# A nanobody against a Phascolarctobacterium cupin

The target was a cupin from Phascolarctobacterium: MAVPAFAAESAPLHQTVKSLQKLEVKSAGNEHFTGEVVTAALYGPQAPSKSYAATVTFSPGARTYWHIHEMGQTLIVTEGTGWTQEWGKKPVMLKPGDIARCPPGVKHWHGGSAKMSMTHIALSEAGGTVTWLEPVSDEDYPKD

The starting nanobody, numbered sequentially along its chain: EVQLVESGGGLVQAGGSLRLSCVASGITVSESPLAWYRQPPGNERDWVATIYEDYIDYADSVKGRFTVSRDNAKNTLYLQMNSLEPEDTATYYCWDLYGMIWGQGTLVTVSS

In silico complex, binder last:
Amino acid sequence: MAVPAFAAESAPLHQTVKSLQKLEVKSAGNEHFTGEVVTAALYGPQAPSKSYAATVTFSPGARTYWHIHEMGQTLIVTEGTGWTQEWGKKPVMLKPGDIARCPPGVKHWHGGSAKMSMTHIALSEAGGTVTWLEPVSDEDYPKD
Amino acid sequence: EVQLVESGGGLVQAGGSLRLSCVASGITVSESPLAWYRQPPGNERDWVATIYEDYIDYADSVKGRFTVSRDNAKNTLYLQMNSLEPEDTATYYCWDLYGMIWGQGTLVTVSS
Repeated sequence: MAVPAFAAESAPLHQTVKSLQKLEVKSAGNEHFTGEVVTAALYGPQAPSKSYAATVTFSPGARTYWHIHEMGQTLIVTEGTGWTQEWGKKPVMLKPGDIARCPPGVKHWHGGSAKMSMTHIALSEAGGTVTWLEPVSDEDYPKD
Repeated sequence: EVQLVESGGGLVQAGGSLRLSCVASGITVSESPLAWYRQPPGNERDWVATIYEDYIDYADSVKGRFTVSRDNAKNTLYLQMNSLEPEDTATYYCWDLYGMIWGQGTLVTVSS
């Protein structure tokens, strides 16, 4: 094999450490959310891993629309109180330390409680489709 | 405010090529995991490709025909589409995985 004329070799991978307090926070907008929702990036995919993660913070009363993750989604609550609900089941209150694991294909929503914000880590897989559905109405949203 | 604006769509015959662009503002393309999705008429959005740093991955249906890339100086994501087939007809969207923000989309029509 001739000496490769390919691009320069990539740099070796090294461990990184990031502080949650230094993360840049960005608005998630209102296309698929009711109320104020902000996110902060934790990490992105790095071959061979497809996983990525962000924090998501919901103001009181704020929540996702109903949606489906093709690859599933795991939520780890770090602050505040909130709700999650699988379609056809009762809402479940979330508190710090709770782990909500939504399997592939399951319609659900999550958000802050009516009186308190909620922050969770969302763990996801790149390459899957997210199907966004209807808003969670005020009638269906738990008021505490 | 994060904004993603797709362009470059159009009508092309099977076997042809197009290059789509997604100009970003409010995020830095070099620091964000970004993806292309497409929505065929009457169907759900399907994943096409993801790029983040050295990570690049493609849906099986487009491997070898599509190439995702970016120009960090222009804060722009690209999708080079070659050997287009009628099944590639769709509205193409760029997506910011962290911020969960879609662009407005650009329509690609591949005639047989």

All structures and binding effects described here were computed, not measured in a laboratory.

## 1. D57->E, Y98->R, M100->L

This variant was predicted to bind far more weakly than the starting design, the first incumbent. Originally, D57 in CDR2 formed a salt bridge with target K50. In CDR3, Y98 lay against target A41, Y43 and G44, hydrogen-bonding to the backbone of the latter two, while M100 rested on target F33. The variant had no reliable pose, leaving the cause unresolved.

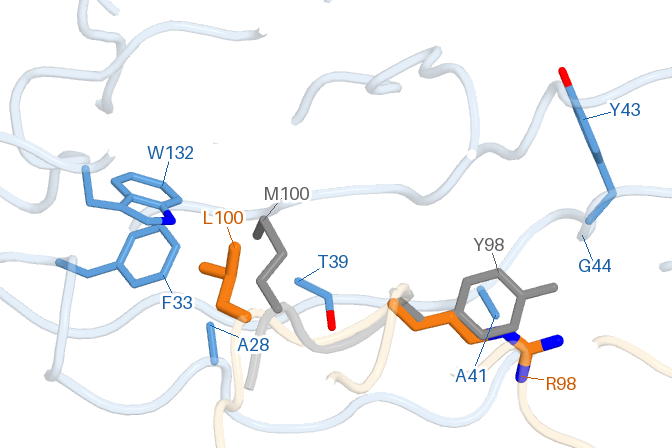
Y98->R and M100->L overlaid on the earlier pose near target F33, A41 and Y43, with old side chains gray, new ones orange and target residues blue. In every panel, a dashed line is a polar contact in that particular model; the text goes by what most predictions agree on, which may be fewer bonds.

## 2. Y55->F, L97->M, M100->Q

Together, these replacements were predicted to impair binding. Y55 in CDR2 had covered the target's P45–A47 loop, and L97 in CDR3 had touched target Y52. The new contacts were uncertain, although a polar glutamine may have suited target F33 less well than methionine did.

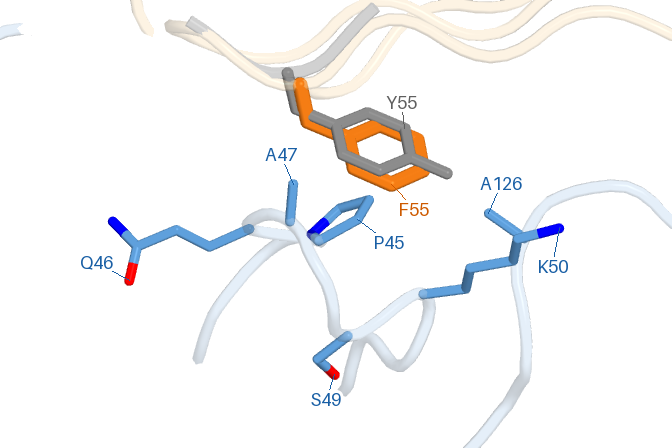
Y55->F beside target P45, Q46, A47 and K50.

## 3. Y52->M, Y55->D, G99->N

The variant came out far behind in the prediction. Binder Y52 in CDR2 had lain against target G44 and P45, while G99 in CDR3 only grazed the target. No dependable pose emerged. Removing both tyrosines plausibly deprived the loop around target P45 of the flat rings that proline often favors.

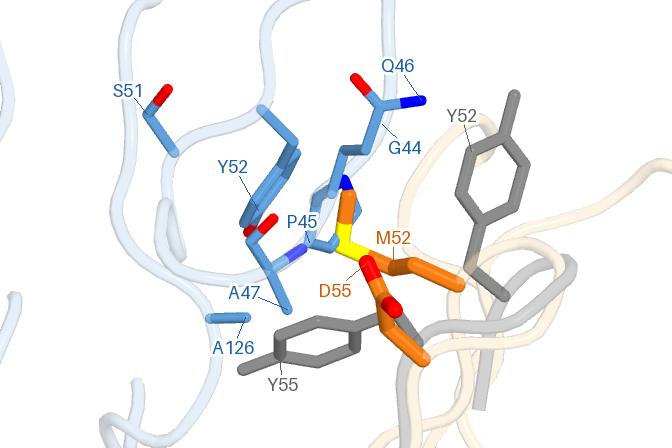
Y52->M and Y55->D overlaid on the earlier pose near target G44–A47.

## 4. T50->D, Y98->E, M100->K

These replacements made a much poorer predicted binder. T50 in CDR2 had only brushed target A126 and G127, whereas Y98 and M100 had covered largely nonpolar surface. The variant could not be placed with confidence; the cost of shedding water from three new charges was one possible reason for its decline.

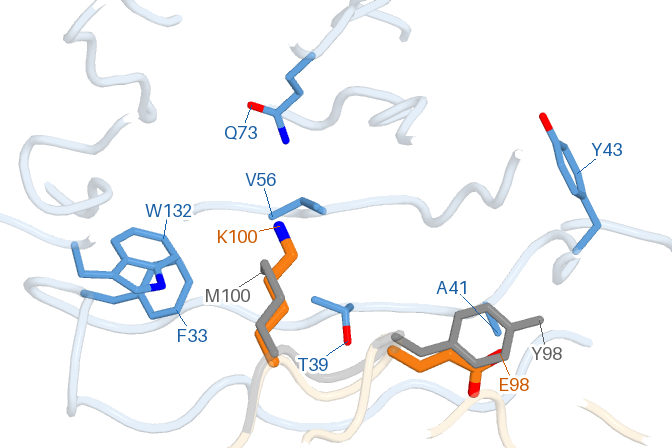
Y98->E and M100->K overlaid on the earlier pose near target F33, A41 and Y43.

## 5. P33->M, Y55->K

This pair was predicted to weaken binding greatly, and the starting design remained the incumbent. P33 in CDR1 had made marginal contact with target P45. No trustworthy pose was found, but lysine at 55 would have exchanged a ring for a positive charge near target K50, and losing the proline could have loosened CDR1.

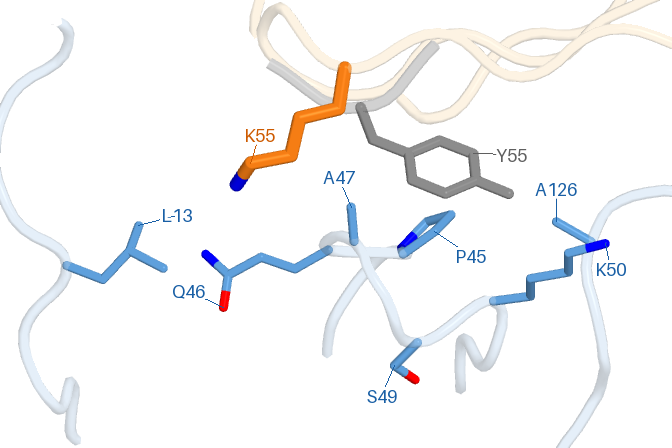
Y55->K overlaid on the earlier pose near target P45, A47 and K50.

## 6. Y98->H

This single replacement was predicted to strengthen binding greatly, and the variant became the incumbent. Histidine kept the tyrosine's packing on target A41 and Y43 and its hydrogen bond to the Y43 backbone. It gave up contact with target G44 and bonded instead to the backbone of target A53. Its smaller ring, with two nitrogens available for hydrogen bonding, probably fitted these backbone groups better.

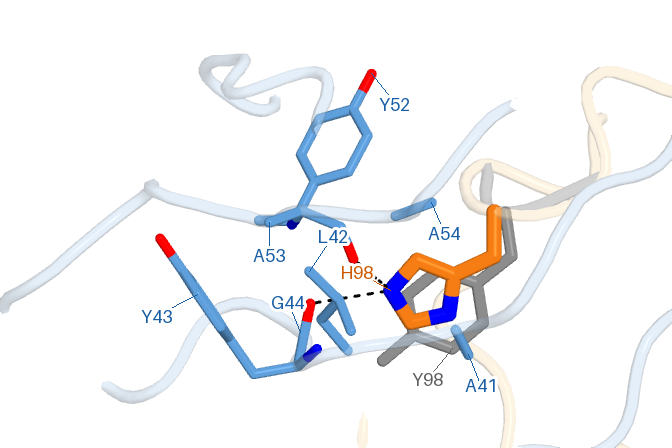
Y98->H among target A41, Y43, G44 and A53.

## 7. L97->E, G99->F

The variant came out ahead in the prediction, and both replacements were carried forward. Glutamate preserved the leucine's packing on target Y52 and added a hydrogen bond to it. Phenylalanine reached target K26 and T39, supplying a broad surface where glycine had offered almost none. In the framework, binder Y37 shifted its hydrogen bond from the backbone of target G128 to that of V130, and binder R45 lost one to target T129. Either replacement, or both, could have produced the gain.

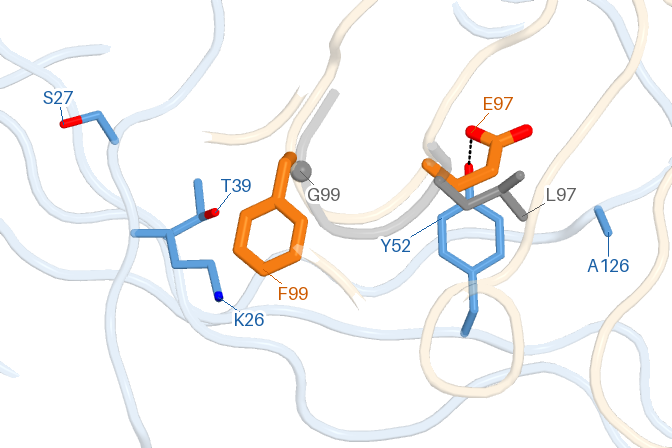
G99->F and L97->E near target K26, T39 and Y52.

## 8. P33->L, Y55->F, M100->L

These three were predicted to improve binding, and all passed into the new incumbent. Leucine at 33 touched target P45 and Y52, as proline by then did. F55 retained the tyrosine's contacts with target P45, A47, K50 and A126 and added Q46, suggesting that the hydroxyl was dispensable. L100 stayed on target F33, exchanged W132 for A28, and formed a hydrogen bond between its backbone and that of target G29. Y55->F and M100->L had each appeared in a losing variant, a reminder that a group's outcome says little about each member.

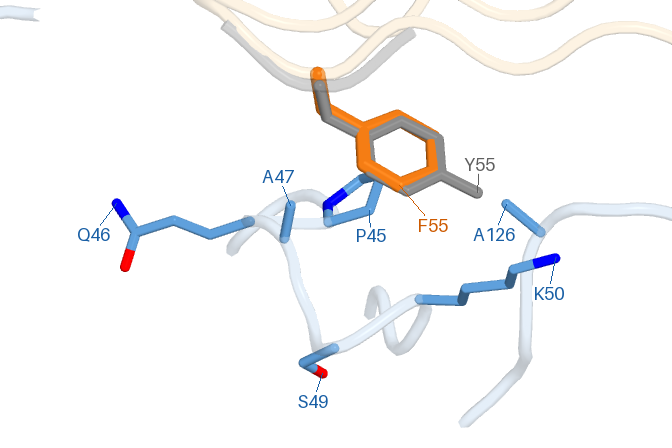
Y55->F against target P45, Q46, A47, K50 and A126.

## 9. L100->Y, I101->K

Predicted binding was essentially unchanged, so the incumbent stayed. Tyrosine kept target F33 and reached T39 and W132, but lost the leucine's A28 contact and G29 hydrogen bond. At 101 in CDR3, lysine touched target A28 as isoleucine had. Binder I27 in CDR1 lost contact with target K26. The gains and losses may have cancelled.

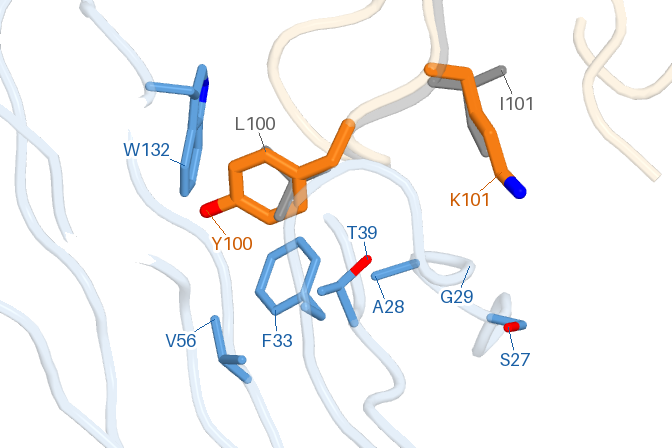
L100->Y and I101->K near target A28, F33, T39 and W132.

## 10. G26->D, L33->I, F99->Q

The result was a poorer predicted binder. G26 in CDR1 had hydrogen-bonded through its backbone to target K26; aspartate scarcely reached that lysine, despite their opposite charges. I33 added target G44 to the leucine's contacts. Q99 gained a backbone hydrogen bond with target G29 but lost the phenylalanine's packing on T39 and A40. Binder V2 and I27 also left target K26, so reduced packing around that lysine may have contributed.

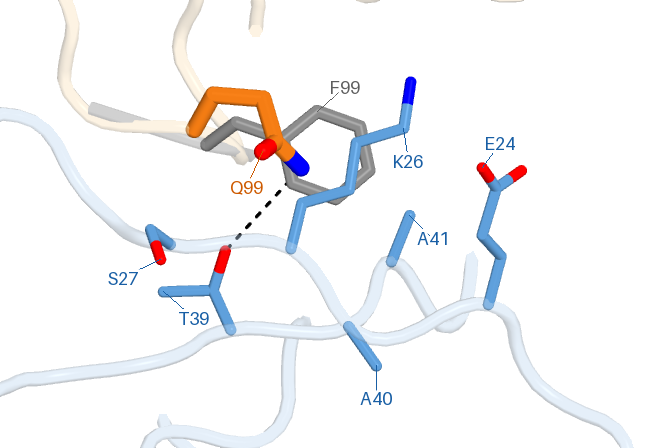
F99->Q near target K26, T39 and A40.

## 11. Y52->L

On its own, this replacement was predicted to impair binding severely. The binder's tyrosine had lain against target G44 and P45, and the leucine variant yielded no reliable pose. Hydrophobicity alone was apparently insufficient: the flat ring probably matched this glycine–proline surface better than a branched chain, although a role for the hydroxyl was not excluded.

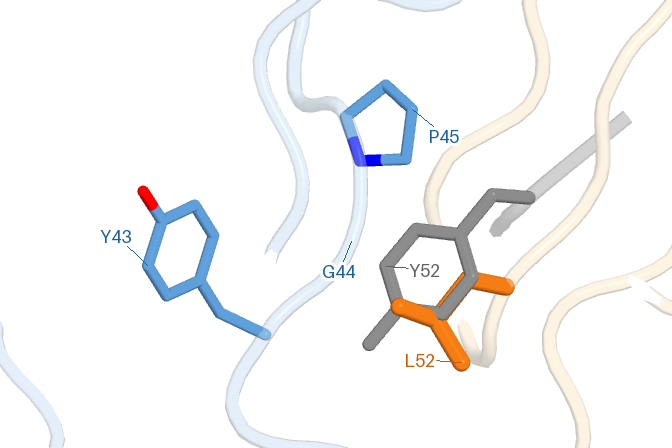
Y52->L beside target Y43, G44 and P45.

## 12. T50->I, F55->L

The variant was predicted to bind much more weakly. T50 had made no persistent target contact, whereas F55 had spanned the target's P45–A47 loop, K50 and A126. The new pose was uncertain. Leucine may have been too small to cover that patch, though an effect of isoleucine at 50 remained possible.

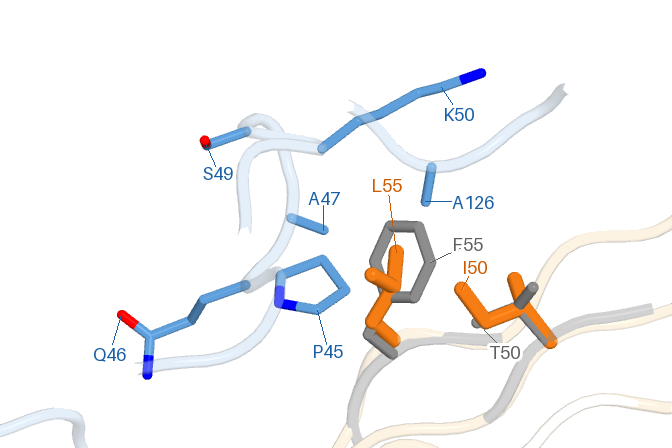
F55->L and T50->I overlaid on the earlier pose near target P45, A47, K50 and A126.

## 13. G26->A, Y52->T, L100->I

This combination fell far behind in the prediction. It altered the binder's partners for target K26, for G44 and P45, and for A28, G29 and F33, and left no convincing pose. Given the sensitivity exposed by Y52->L, losing that tyrosine may have sufficed.

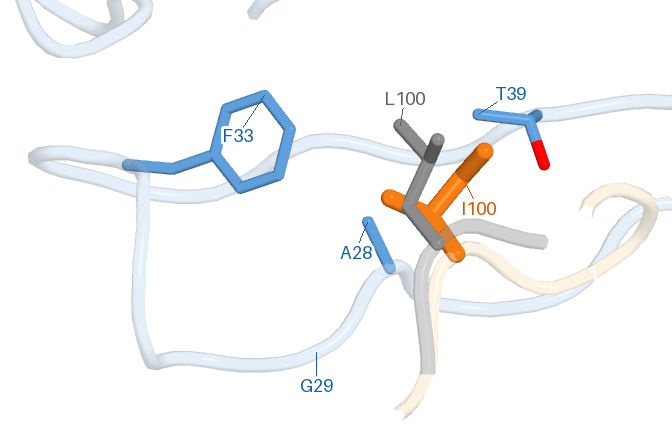
L100->I overlaid on the earlier pose near target A28, G29 and F33.

## 14. L33->I, F99->W

These replacements were predicted to weaken binding sharply. I33 again added target G44 to its contacts. Tryptophan touched target K26 but lost T39 and A40, while binder V2, G26 and I27 all lost their contacts with that lysine. The larger ring may have fitted poorly and displaced its neighbors, but L33->I, shared with variant 10, could not be cleared.

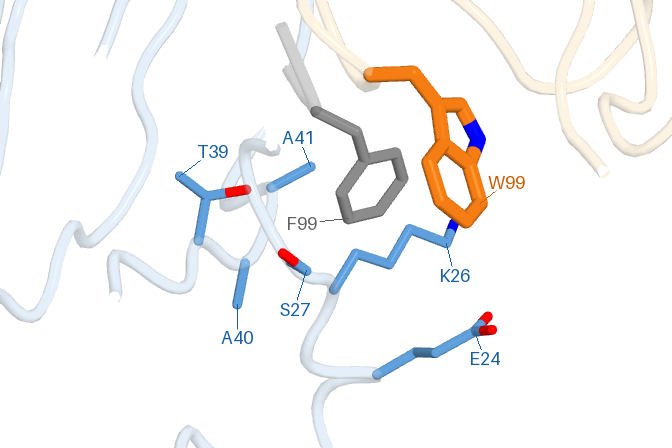
F99->W near target K26, T39 and A40.

## 15. F55->D, L100->M

The variant was a far poorer predicted binder, with no dependable pose to examine. Methionine had already been accommodated against target F33 in earlier incumbents, which made aspartate the likelier cause. Its short, charged side chain could hardly replace the ring across target P45–A47, even with target K50 nearby.

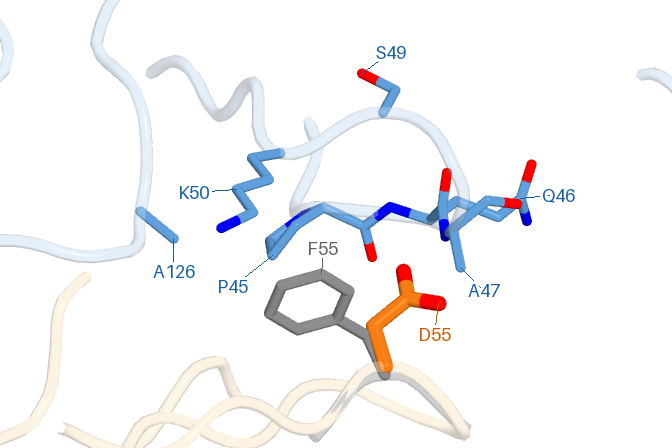
F55->D overlaid on the earlier pose near target P45, A47 and K50.

## What the target favored

The best design was variant 8, which carried P33->L, Y55->F, L97->E, Y98->H, G99->F and M100->L. It had a confidently modelled interface and was predicted to bind far more tightly than the starting nanobody.

Its sequence: EVQLVESGGGLVQAGGSLRLSCVASGITVSESLLAWYRQPPGNERDWVATIYEDFIDYADSVKGRFTVSRDNAKNTLYLQMNSLEPEDTATYYCWDEHFLIWGQGTLVTVSS

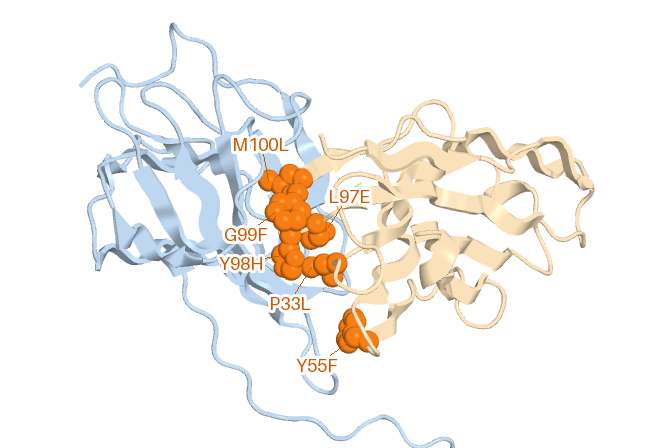
The final complex, with the target pale blue, the binder pale orange and the changed side chains as orange spheres.

In CDR3, the predictions favored histidine at 98, hydrogen-bonding to the backbone of target Y43 and A53; this was the only gain traced to a single replacement. They also favored the pairing of E97, bonded to target Y52, with F99 against target K26, T39 and A40. Position 100 accommodated leucine, methionine or tyrosine on target F33.

Around target P45, the predictions favored aromatic rings, tyrosine at binder position 52 and phenylalanine or tyrosine at 55, with leucine at 33 alongside. Binder D57 paired with target K50, and V2, G26 and I27 gathered around target K26. The framework contributed too, with Y37 and W47 along target G127–V130, and R45 and W102 at target E31.

The clearest thing to avoid was losing the tyrosine at binder position 52. The predictions also disfavored variants with a nonaromatic residue at 55, arginine or glutamate at 98, or glutamine or tryptophan at 99, although each of those replacements was tried only in combination with others.